User: The target is a thioredoxin domain-containing protein from Bacillales, and the binder is a nanobody.

Target sequence: MNENTFLALGRIHRREALFFSTPLCGTCRVAERLLEAAASIGGTVPVSKININFAPKLREKWQIRSVPALVILENGQPVETVYAMQSAAALFMRLKKPGIEA

Starting design: QVQLQESGGGLVQAGGSLRLSCTTSGFTSRYNILSWFRQAPGEEREFVGAIDWDTGRTDYADSVKGRFTISRDNAKNTFYLQMNSLKTEDTAVYYCAKFPRTGSIRILEEPGYWGQGTQVTVSS

Folding the sequences together gives this model.
């Protein structure tokens, strides 16, 4: 799917995350490995990755300043943007599924 | 190998109803989102609606909201689009689509699986 399809689906998940990267970005590869480690634990919200060069609309709409960036979404709306991805444990805590509705 | 097949298209009068089916096979792992799209001649392919397979949550394009309903039958590996109160502007080829997950992180640019399409024609 592309950014237009992602935007069209914007409310289907209560909570999800979108990771912005580029192919020739060493810090992006480190961040991706931390995200993979966090997601492999289980019980995390859906995480998607997109090359920011293919996401000009999302970059502008959500004001993504740099890569790597992890955007946390609730009902299709950005609620947090994380640029400092330093540990899998911290990422897991941000990505775990809500246990019970508020 | 994932295969998708649409059926149930046809000619229907404005105000009428039609139900499309999408049968899926060859699953490799869970897909969370199954979707309907449509394409009219000379137009770009347009999102119609989707269902999260795990939660049952649905969402629809504004142009069809309240008229179209997505449902599923897990026993038949079949996913439906119920179209009511059809209008001539609903005339299009309708596609079902599935976006696979190949790791812990979904690569959004990865191509999805698409059916061949089924024609829906709404006459006035």
């Amino acid at each position: 799917m592309n950014e237009n399809t992602f935007l069209a689906l914007g409310r289907i998940h209560r909570r999800e995350a979108l990771f912005f990267s580029t192919p020739l970005c060493g810090t992006c590869r480190v961040a991706e490995r931390l995200l993979e480690a966090a997601a492999s634990i289980g019980g995390t919200v859906p995480v998607s990755k997109i090359n920011i060069n293919f996401a000009p609309k999302l970059r502008e709409k959500w004001q993504i300043r740099s890569v790597p960036a992890l955007v946390i979404l609730e009902n299709g709306q950005p609620v947090e943007t994380v640029y400092a991805m330093q540990s899998a444990a911290a990422l897991f805590m941000r990505l775990k599924k809500p246990g019970i509705e508020a | 190998q994932v295969q998708l097949q649409e059926s149930g298209g046809g000619l229907v009068q404005a105000g009428g109803s039609l139900r499309l089916s999408c049968t899926t096979s060859g699953f490799t792992s869970r897909y969370n989102i199954l979707s309907w799209f449509r394409q009219a001649p000379g137009e770009e392919r347009e999102f119609v609606g989707a269902i999260d397979w795990d939660t049952g949550r649905t969402d629809y394009a504004d142009s069809v909201k309240g008229r179209f309903t997505i449902s599923r039958d897990n026993a038949k590996n079949t996913f439906y689009l119920q179209m009511n109160s059809l209008k001539t502007e609903d005339t299009a080829v309708y596609y079902c689509a599935k976006f696979p997950r190949t790791g812990s992180i979904r690569i959004l640019e990865e191509p999805g699986y698409w059916g061949q399409g089924t024609q829906v024609t709404v006459s006035s």

How does this design sit on the target?

Model: Its CDR3 runs alongside a target strand, with binder Arg106 and Leu108 making backbone hydrogen bonds to the stretch from Val47 to Lys49. Nearby, binder Glu109 lies against target Ile50 and Phe54. Binder Ile33, Phe47 and CDR2 meet the target helix and loop spanning Ala8 to Arg14. Numbering is sequential along each chain, with no antibody scheme. All structures and binding changes here are computational predictions, not observations.

User: What does the swap Glu109Tyr do in CDR3?

Model: Predicted affinity falls sharply. Besides touching target Ile50 and Phe54, the glutamate hydrogen-bonds to the backbone of Asn51. The tyrosine candidate cannot be placed reliably, perhaps because a bulky ring cannot reproduce that bond.

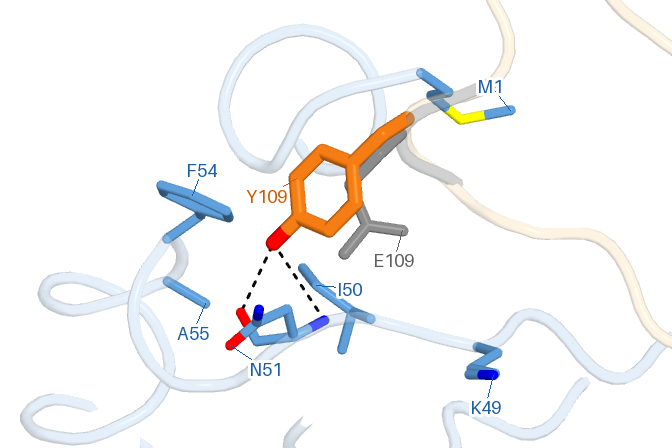
Glu109Tyr is shown with the old side chain in gray, the new one in orange, and target residues including Ile50, Asn51 and Phe54 in blue. The close-ups each come from a single predicted structure, whose polar contacts are dashed; the description keeps to bonds found in a majority of the models.

User: What about Pro100Arg, Ser104Asn, Arg106Leu and Glu110Asp together?

Model: The modelled interaction gets stronger, and this becomes the best design so far. Where binder Ser104 only grazes the target, Asn104 hydrogen-bonds to Glu36 and rests against Ala39, plausibly thanks to its longer reach. Leu106 keeps the arginine's backbone bonds to target Val47 and Lys49, and position 100 has no lasting contact either way.

Binder residues 108 and 110 lose their backbone bonds to target Met1, and Ile33 leaves target His13. In exchange, binder Pro111, Phe47 and Leu108 gain contact with target Met1, Thr5 and Ser48, respectively. No single swap can take the credit, and all four carry forward.

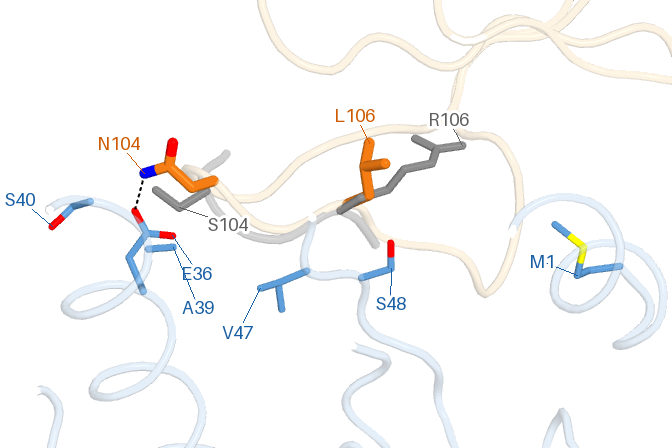
Arg106Leu and Ser104Asn appear with target Glu36, Ala39, Val47 and Ser48.

User: On that background, how does Pro111Leu fare?

Model: It is predicted to be very damaging. The proline touches target Met1, whereas the leucine candidate has no dependable bound arrangement. Proline's rigid ring may help hold this end of CDR3 in shape.

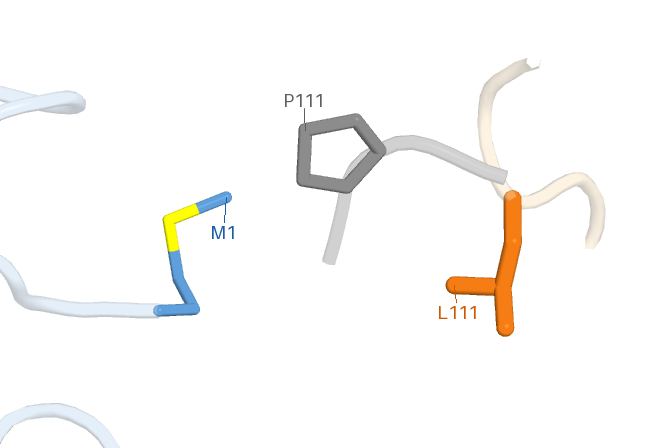
Pro111Leu is laid onto the earlier design's pose beside target Met1.

User: And Arg57Ile, Thr102Lys, Ile107Glu and Asp110Tyr as a set?

Model: Predicted affinity falls a long way, and the candidate's placement is uncertain. Beforehand, binder Arg57 hydrogen-bonds to the backbone of target Arg11 and Ile12, and Ile107 leans on target Lys49. Binder Thr102 and Asp110 hardly reach the target. An isoleucine side chain cannot supply arginine's hydrogen bonds, but any of the four swaps could contribute.

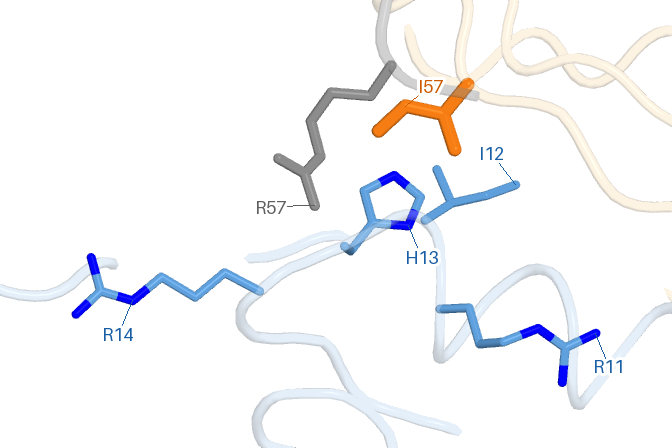
Arg57Ile is drawn with target Arg11, Ile12, His13 and Arg14.

User: What happens with Leu108Gly?

Model: The modelled interaction gets much weaker. The leucine nestles against target Phe6, Leu9 and Ser48 while its backbone bonds to Lys49. With glycine, no trustworthy complex emerges. Removing the side chain probably uncovers a hydrophobic patch and loosens the backbone too.

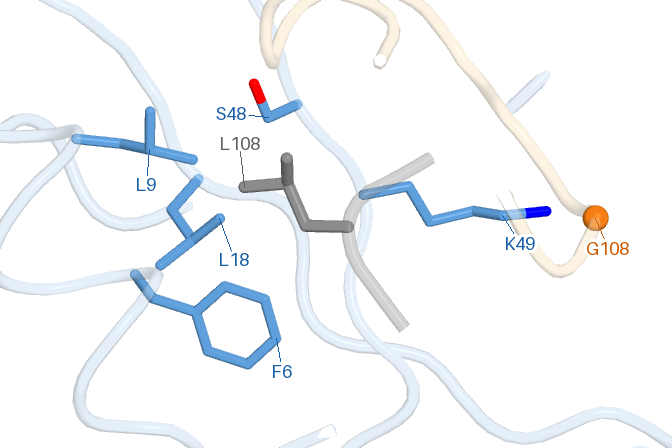
Leu108Gly is overlaid on the earlier design's pose near target Phe6, Leu9, Ser48 and Lys49.

User: Suppose the candidate carries Asn104Pro, Ile107Ala, Glu109Tyr and Pro111Ile?

Model: That set is predicted to be severely damaging, and leaves the binding geometry unresolved. In order, the original residues contact target Glu36, Lys49, the Asn51 region and Met1. Proline lacks asparagine's hydrogen-bond donors, and alanine offers less surface than isoleucine. Glu109Tyr is already costly alone in the starting design, though its share here is unknown.

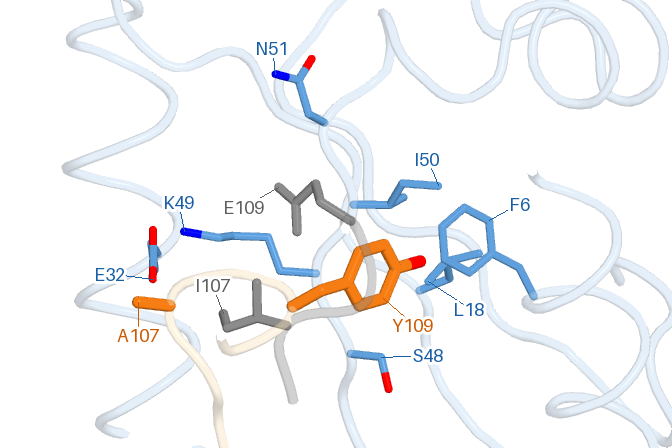
Glu109Tyr and Ile107Ala are superimposed on the earlier design's pose with target Lys49, Ile50 and Asn51.

User: How about Asp59Gly, Leu108Val, Glu109Arg and Asp110Asn?

Model: Predicted affinity falls. Binder Asp59 forms a salt bridge with target Arg11, while glycine merely brushes Ala8 and Ile12, and binder Asp62 pairs with that arginine instead. The shorter Val108 keeps the backbone bond to target Lys49 but misses Leu9. Arg109 still touches target Phe54, yet loses Ile50 and the bond to Asn51. Position 110 stays marginal. Any of these losses could matter, and they cannot be separated.

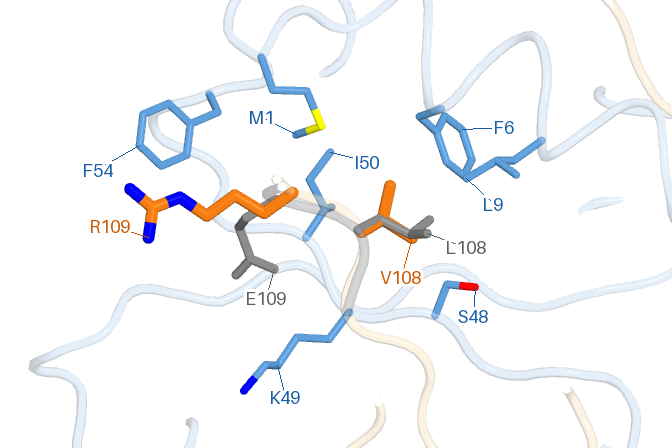
Leu108Val and Glu109Arg are shown among target Phe6, Leu9, Lys49, Ile50 and Phe54.

User: What does Glu109Tyr do alone in the best design so far?

Model: Once again the modelled interaction gets far weaker. Glutamate has the same contacts with target Ile50, Asn51 and Phe54 as at the start, and tyrosine again gives no reliable placement. Seeing this on both backgrounds suggests that an aromatic ring is no substitute for the carboxylate, even beside Phe54.

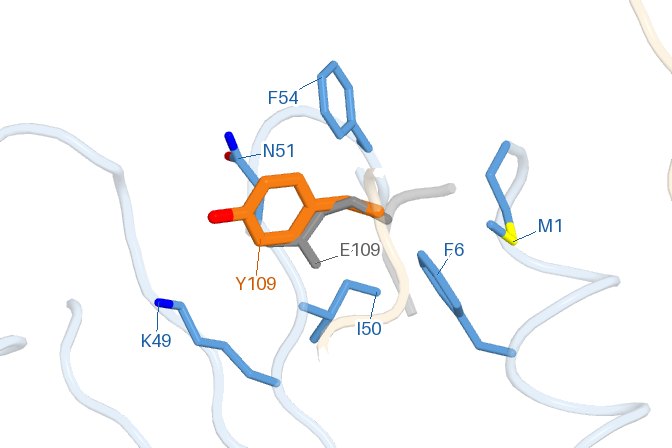
Glu109Tyr appears beside target Phe6, Ile50, Asn51 and Phe54.

User: And Ile107Gly?

Model: Predicted affinity drops steeply. The isoleucine lies against target Lys49, and with glycine it is unclear where the nanobody sits. Branched isoleucine favors an extended backbone, so it may both cover the lysine's hydrocarbon stem and keep its neighbors aligned with the target strand.

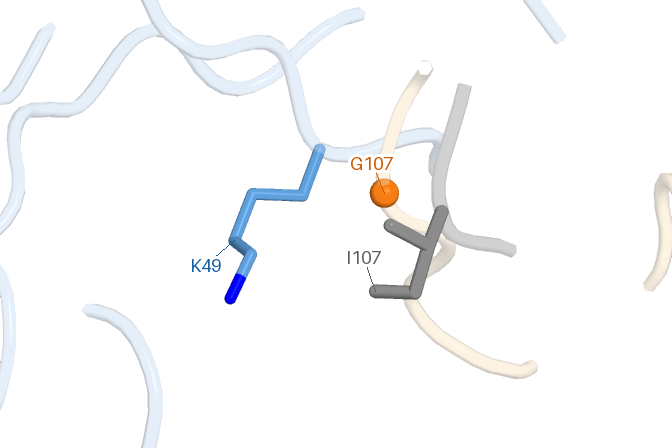
Ile107Gly is drawn next to target Lys49.

User: What comes of Phe99Thr?

Model: This swap is predicted to be highly damaging. The phenylalanine in CDR3 touches target Met1 and Leu9, while the threonine candidate finds no convincing fit. A small, polar side chain probably cannot span those hydrophobic residues.

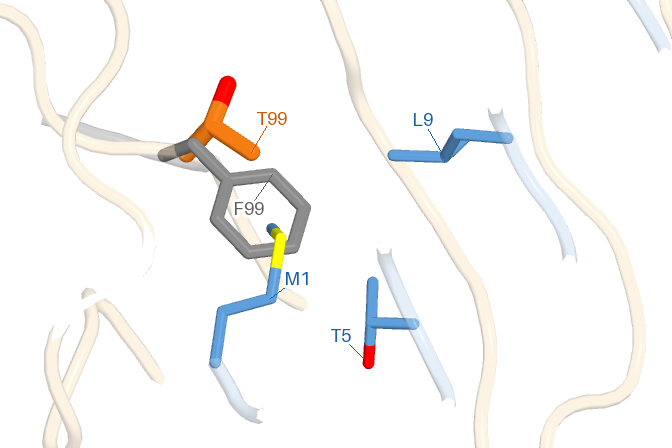
Phe99Thr is shown with target Met1, Thr5 and Leu9.

User: What if Arg57Phe, Phe99Met, Leu108Phe and Pro111Met come together?

Model: The modelled interaction weakens greatly, with no credible bound structure. Phenylalanine cannot make binder Arg57's side-chain bonds to the target backbone, and the other swaps reshape the surface facing target Met1, Phe6 and Leu9. That surface stays hydrophobic, so shape may matter as well, but no swap is isolated.

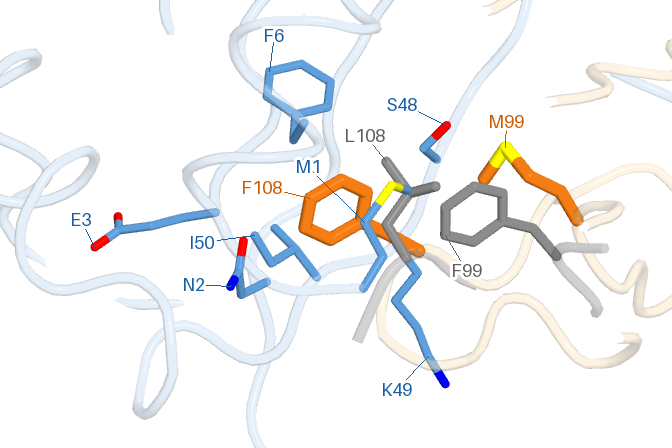
Leu108Phe and Phe99Met appear with target Met1, Phe6, Ser48 and Ile50.

User: How does Leu106His turn out?

Model: There is a large fall in predicted affinity. The leucine rests on target Ser48 and pairs through its backbone with Val47 and Lys49, whereas the histidine candidate cannot be positioned with confidence. Arginine supports the same pairing at the start, so the rigid ring is a likelier problem than polarity alone.

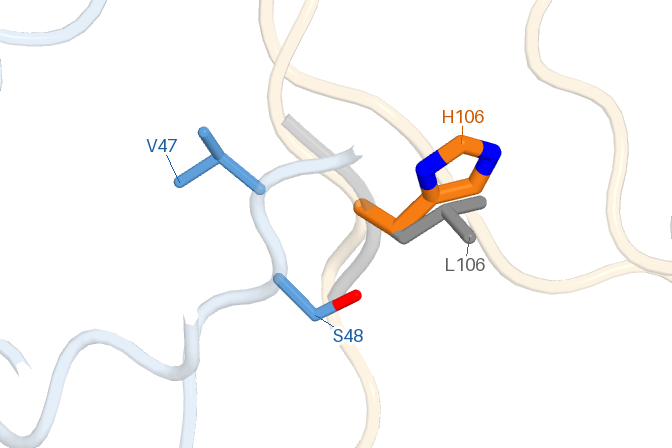
Leu106His is drawn beside target Val47 and Ser48.

User: And Leu108Gln?

Model: The modelled interaction gets weaker. Glutamine keeps leucine's contacts with target Phe6, Leu9, Ser48 and Lys49, and even adds a hydrogen bond to Ser48, although binder Ile105 loses touch with target Leu35. The new bond probably does not repay the cost of putting a polar amide against a hydrophobic patch.

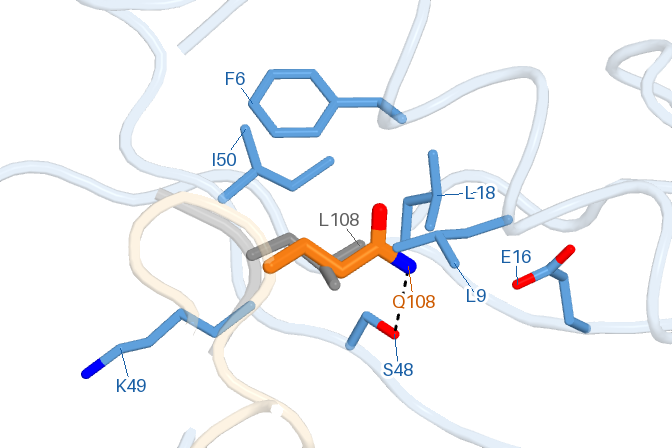
Leu108Gln is shown among target Phe6, Leu9, Ser48 and Lys49.

User: Over in CDR2, what does Asp52Val do?

Model: It is predicted to be tolerated, with essentially no change. Aspartate hydrogen-bonds to target His13, while valine nestles against Ile12 and His13. The nonpolar contact seems to offset the lost bond. The best design so far keeps Asp52.

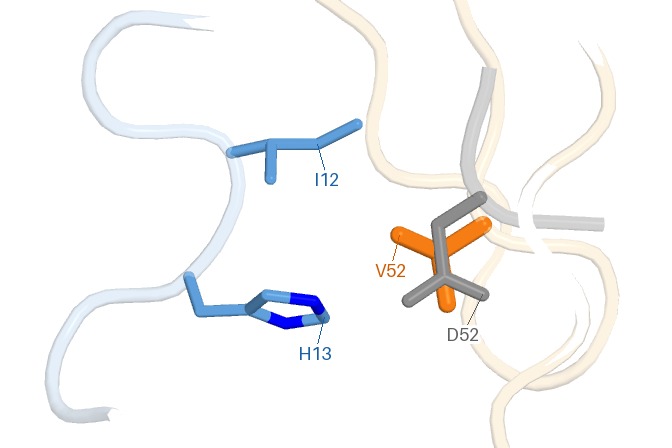
Asp52Val appears with target Ile12 and His13.

User: What about combining Phe99Asn, Ile107Pro, Glu109Gly and Asp110Glu?

Model: Predicted affinity falls heavily, and the new contacts cannot be read reliably. The candidate gives up the ring facing target Met1 and Leu9, the isoleucine against Lys49, and the carboxylate bonded to Asn51. Binder Asp110 has little contact to lose. Proline might also distort the strand pairing, though the individual effects are unknown.

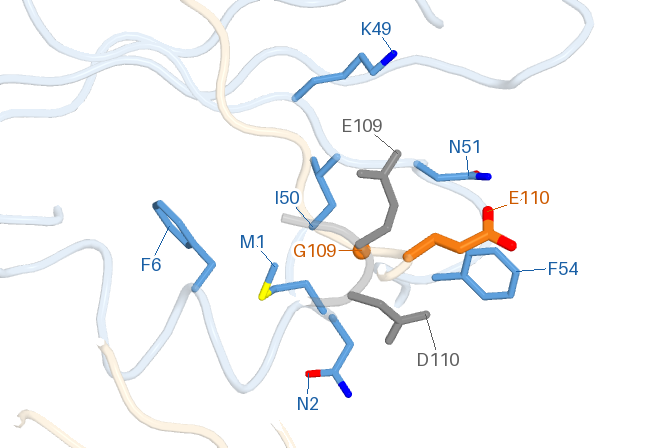
Glu109Gly and Asp110Glu are drawn with target Met1, Ile50, Asn51 and Phe54.

User: What is the effect of Asp59Glu?

Model: The modelled interaction gets much stronger, making this the best design so far. Aspartate already forms a salt bridge with target Arg11. Glutamate keeps it and also lies against Ala8 and Ile12, so the extra methylene appears to fit the helix better while preserving the charge. Elsewhere, binder Tyr31 gains a hydrogen bond to target Ser48. Glu59 carries forward.

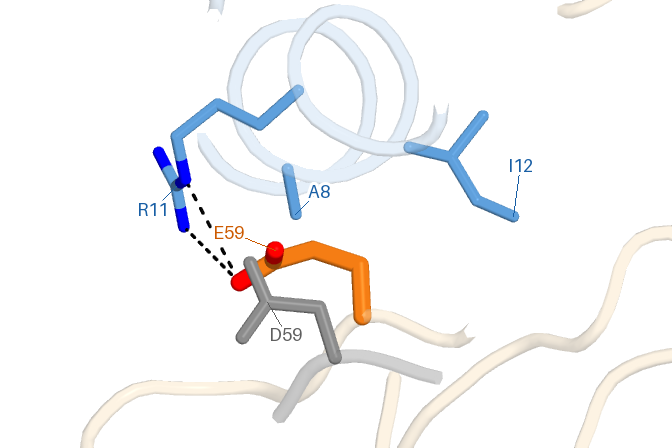
Asp59Glu is shown with target Ala8, Arg11 and Ile12.

User: And Tyr31Phe in CDR1?

Model: Predicted affinity stays about level. Both rings touch target Pro46, but phenylalanine lacks the hydroxyl that bonds to Ser48. This suggests that the bond adds little and is unlikely to explain the gain from Asp59Glu. Tyr31 stays.

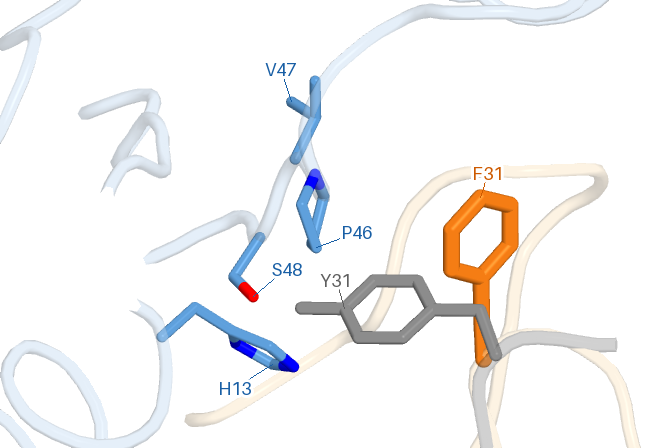
Tyr31Phe appears near target His13, Pro46 and Ser48.

User: How does Leu106Phe fare?

Model: It is predicted to be strongly damaging. Phenylalanine retains the backbone bonds to target Val47 and Lys49 and the contact with Ser48. Binder Asp52 gains contact with target Ile12, and binder Tyr31 loses its seemingly dispensable bond to Ser48. These contacts do not explain so large a drop, though it echoes the histidine result.

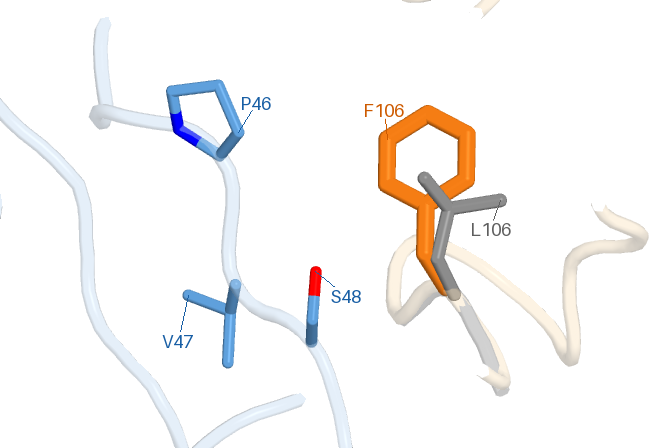
Leu106Phe is drawn with target Pro46, Val47 and Ser48.

User: Which design comes out best overall?

Model: The one carrying Asp59Glu, Pro100Arg, Ser104Asn, Arg106Leu and Glu110Asp. Its modelled interaction is much stronger than the starting design's, with moderate confidence in the predicted interface.

Final design: QVQLQESGGGLVQAGGSLRLSCTTSGFTSRYNILSWFRQAPGEEREFVGAIDWDTGRTEYADSVKGRFTISRDNAKNTFYLQMNSLKTEDTAVYYCAKFRRTGNILILEDPGYWGQGTQVTVSS

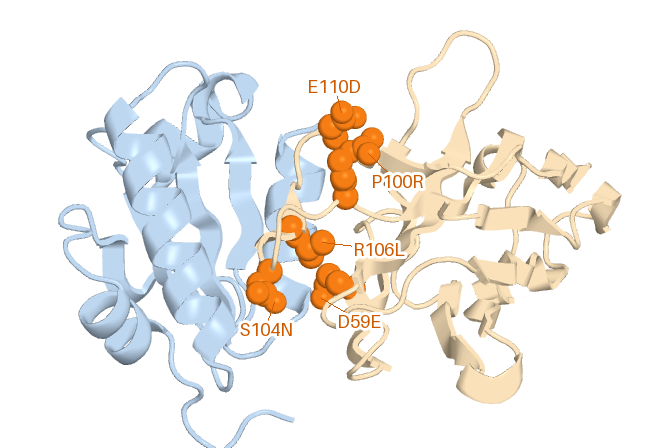
The whole final complex shows the target in pale blue and the binder in pale orange, with side chains that differ from the start as orange spheres.

User: So what does this target want from a binder?

Model: The predictions favor a CDR3 that pairs backbone to backbone with target Val47 and Lys49 and carries aliphatic side chains: leucine at 106, isoleucine at 107, and leucine at 108 against target Phe6 and Leu9. Around that segment, they favor a large hydrophobic ring at binder position 99, glutamate at 109 to bond with the backbone of target Asn51, and proline at 111. Binder Asn104 bonds to target Glu36, though its predicted benefit appears only within a group of swaps.

At the target helix, they favor glutamate at binder position 59, long enough to meet target Ala8 and Ile12 while pairing with Arg11. Binder positions 31 and 52 are more forgiving, each tolerating a nonpolar replacement that gives up a hydrogen bond.

In the binder, the predictions argue against rings at 106, glycine at 107 or 108, glutamine at 108, threonine at 99, tyrosine at 109 and leucine at 111. Overall, they favor a close side-chain fit over simply adding hydrogen bonds.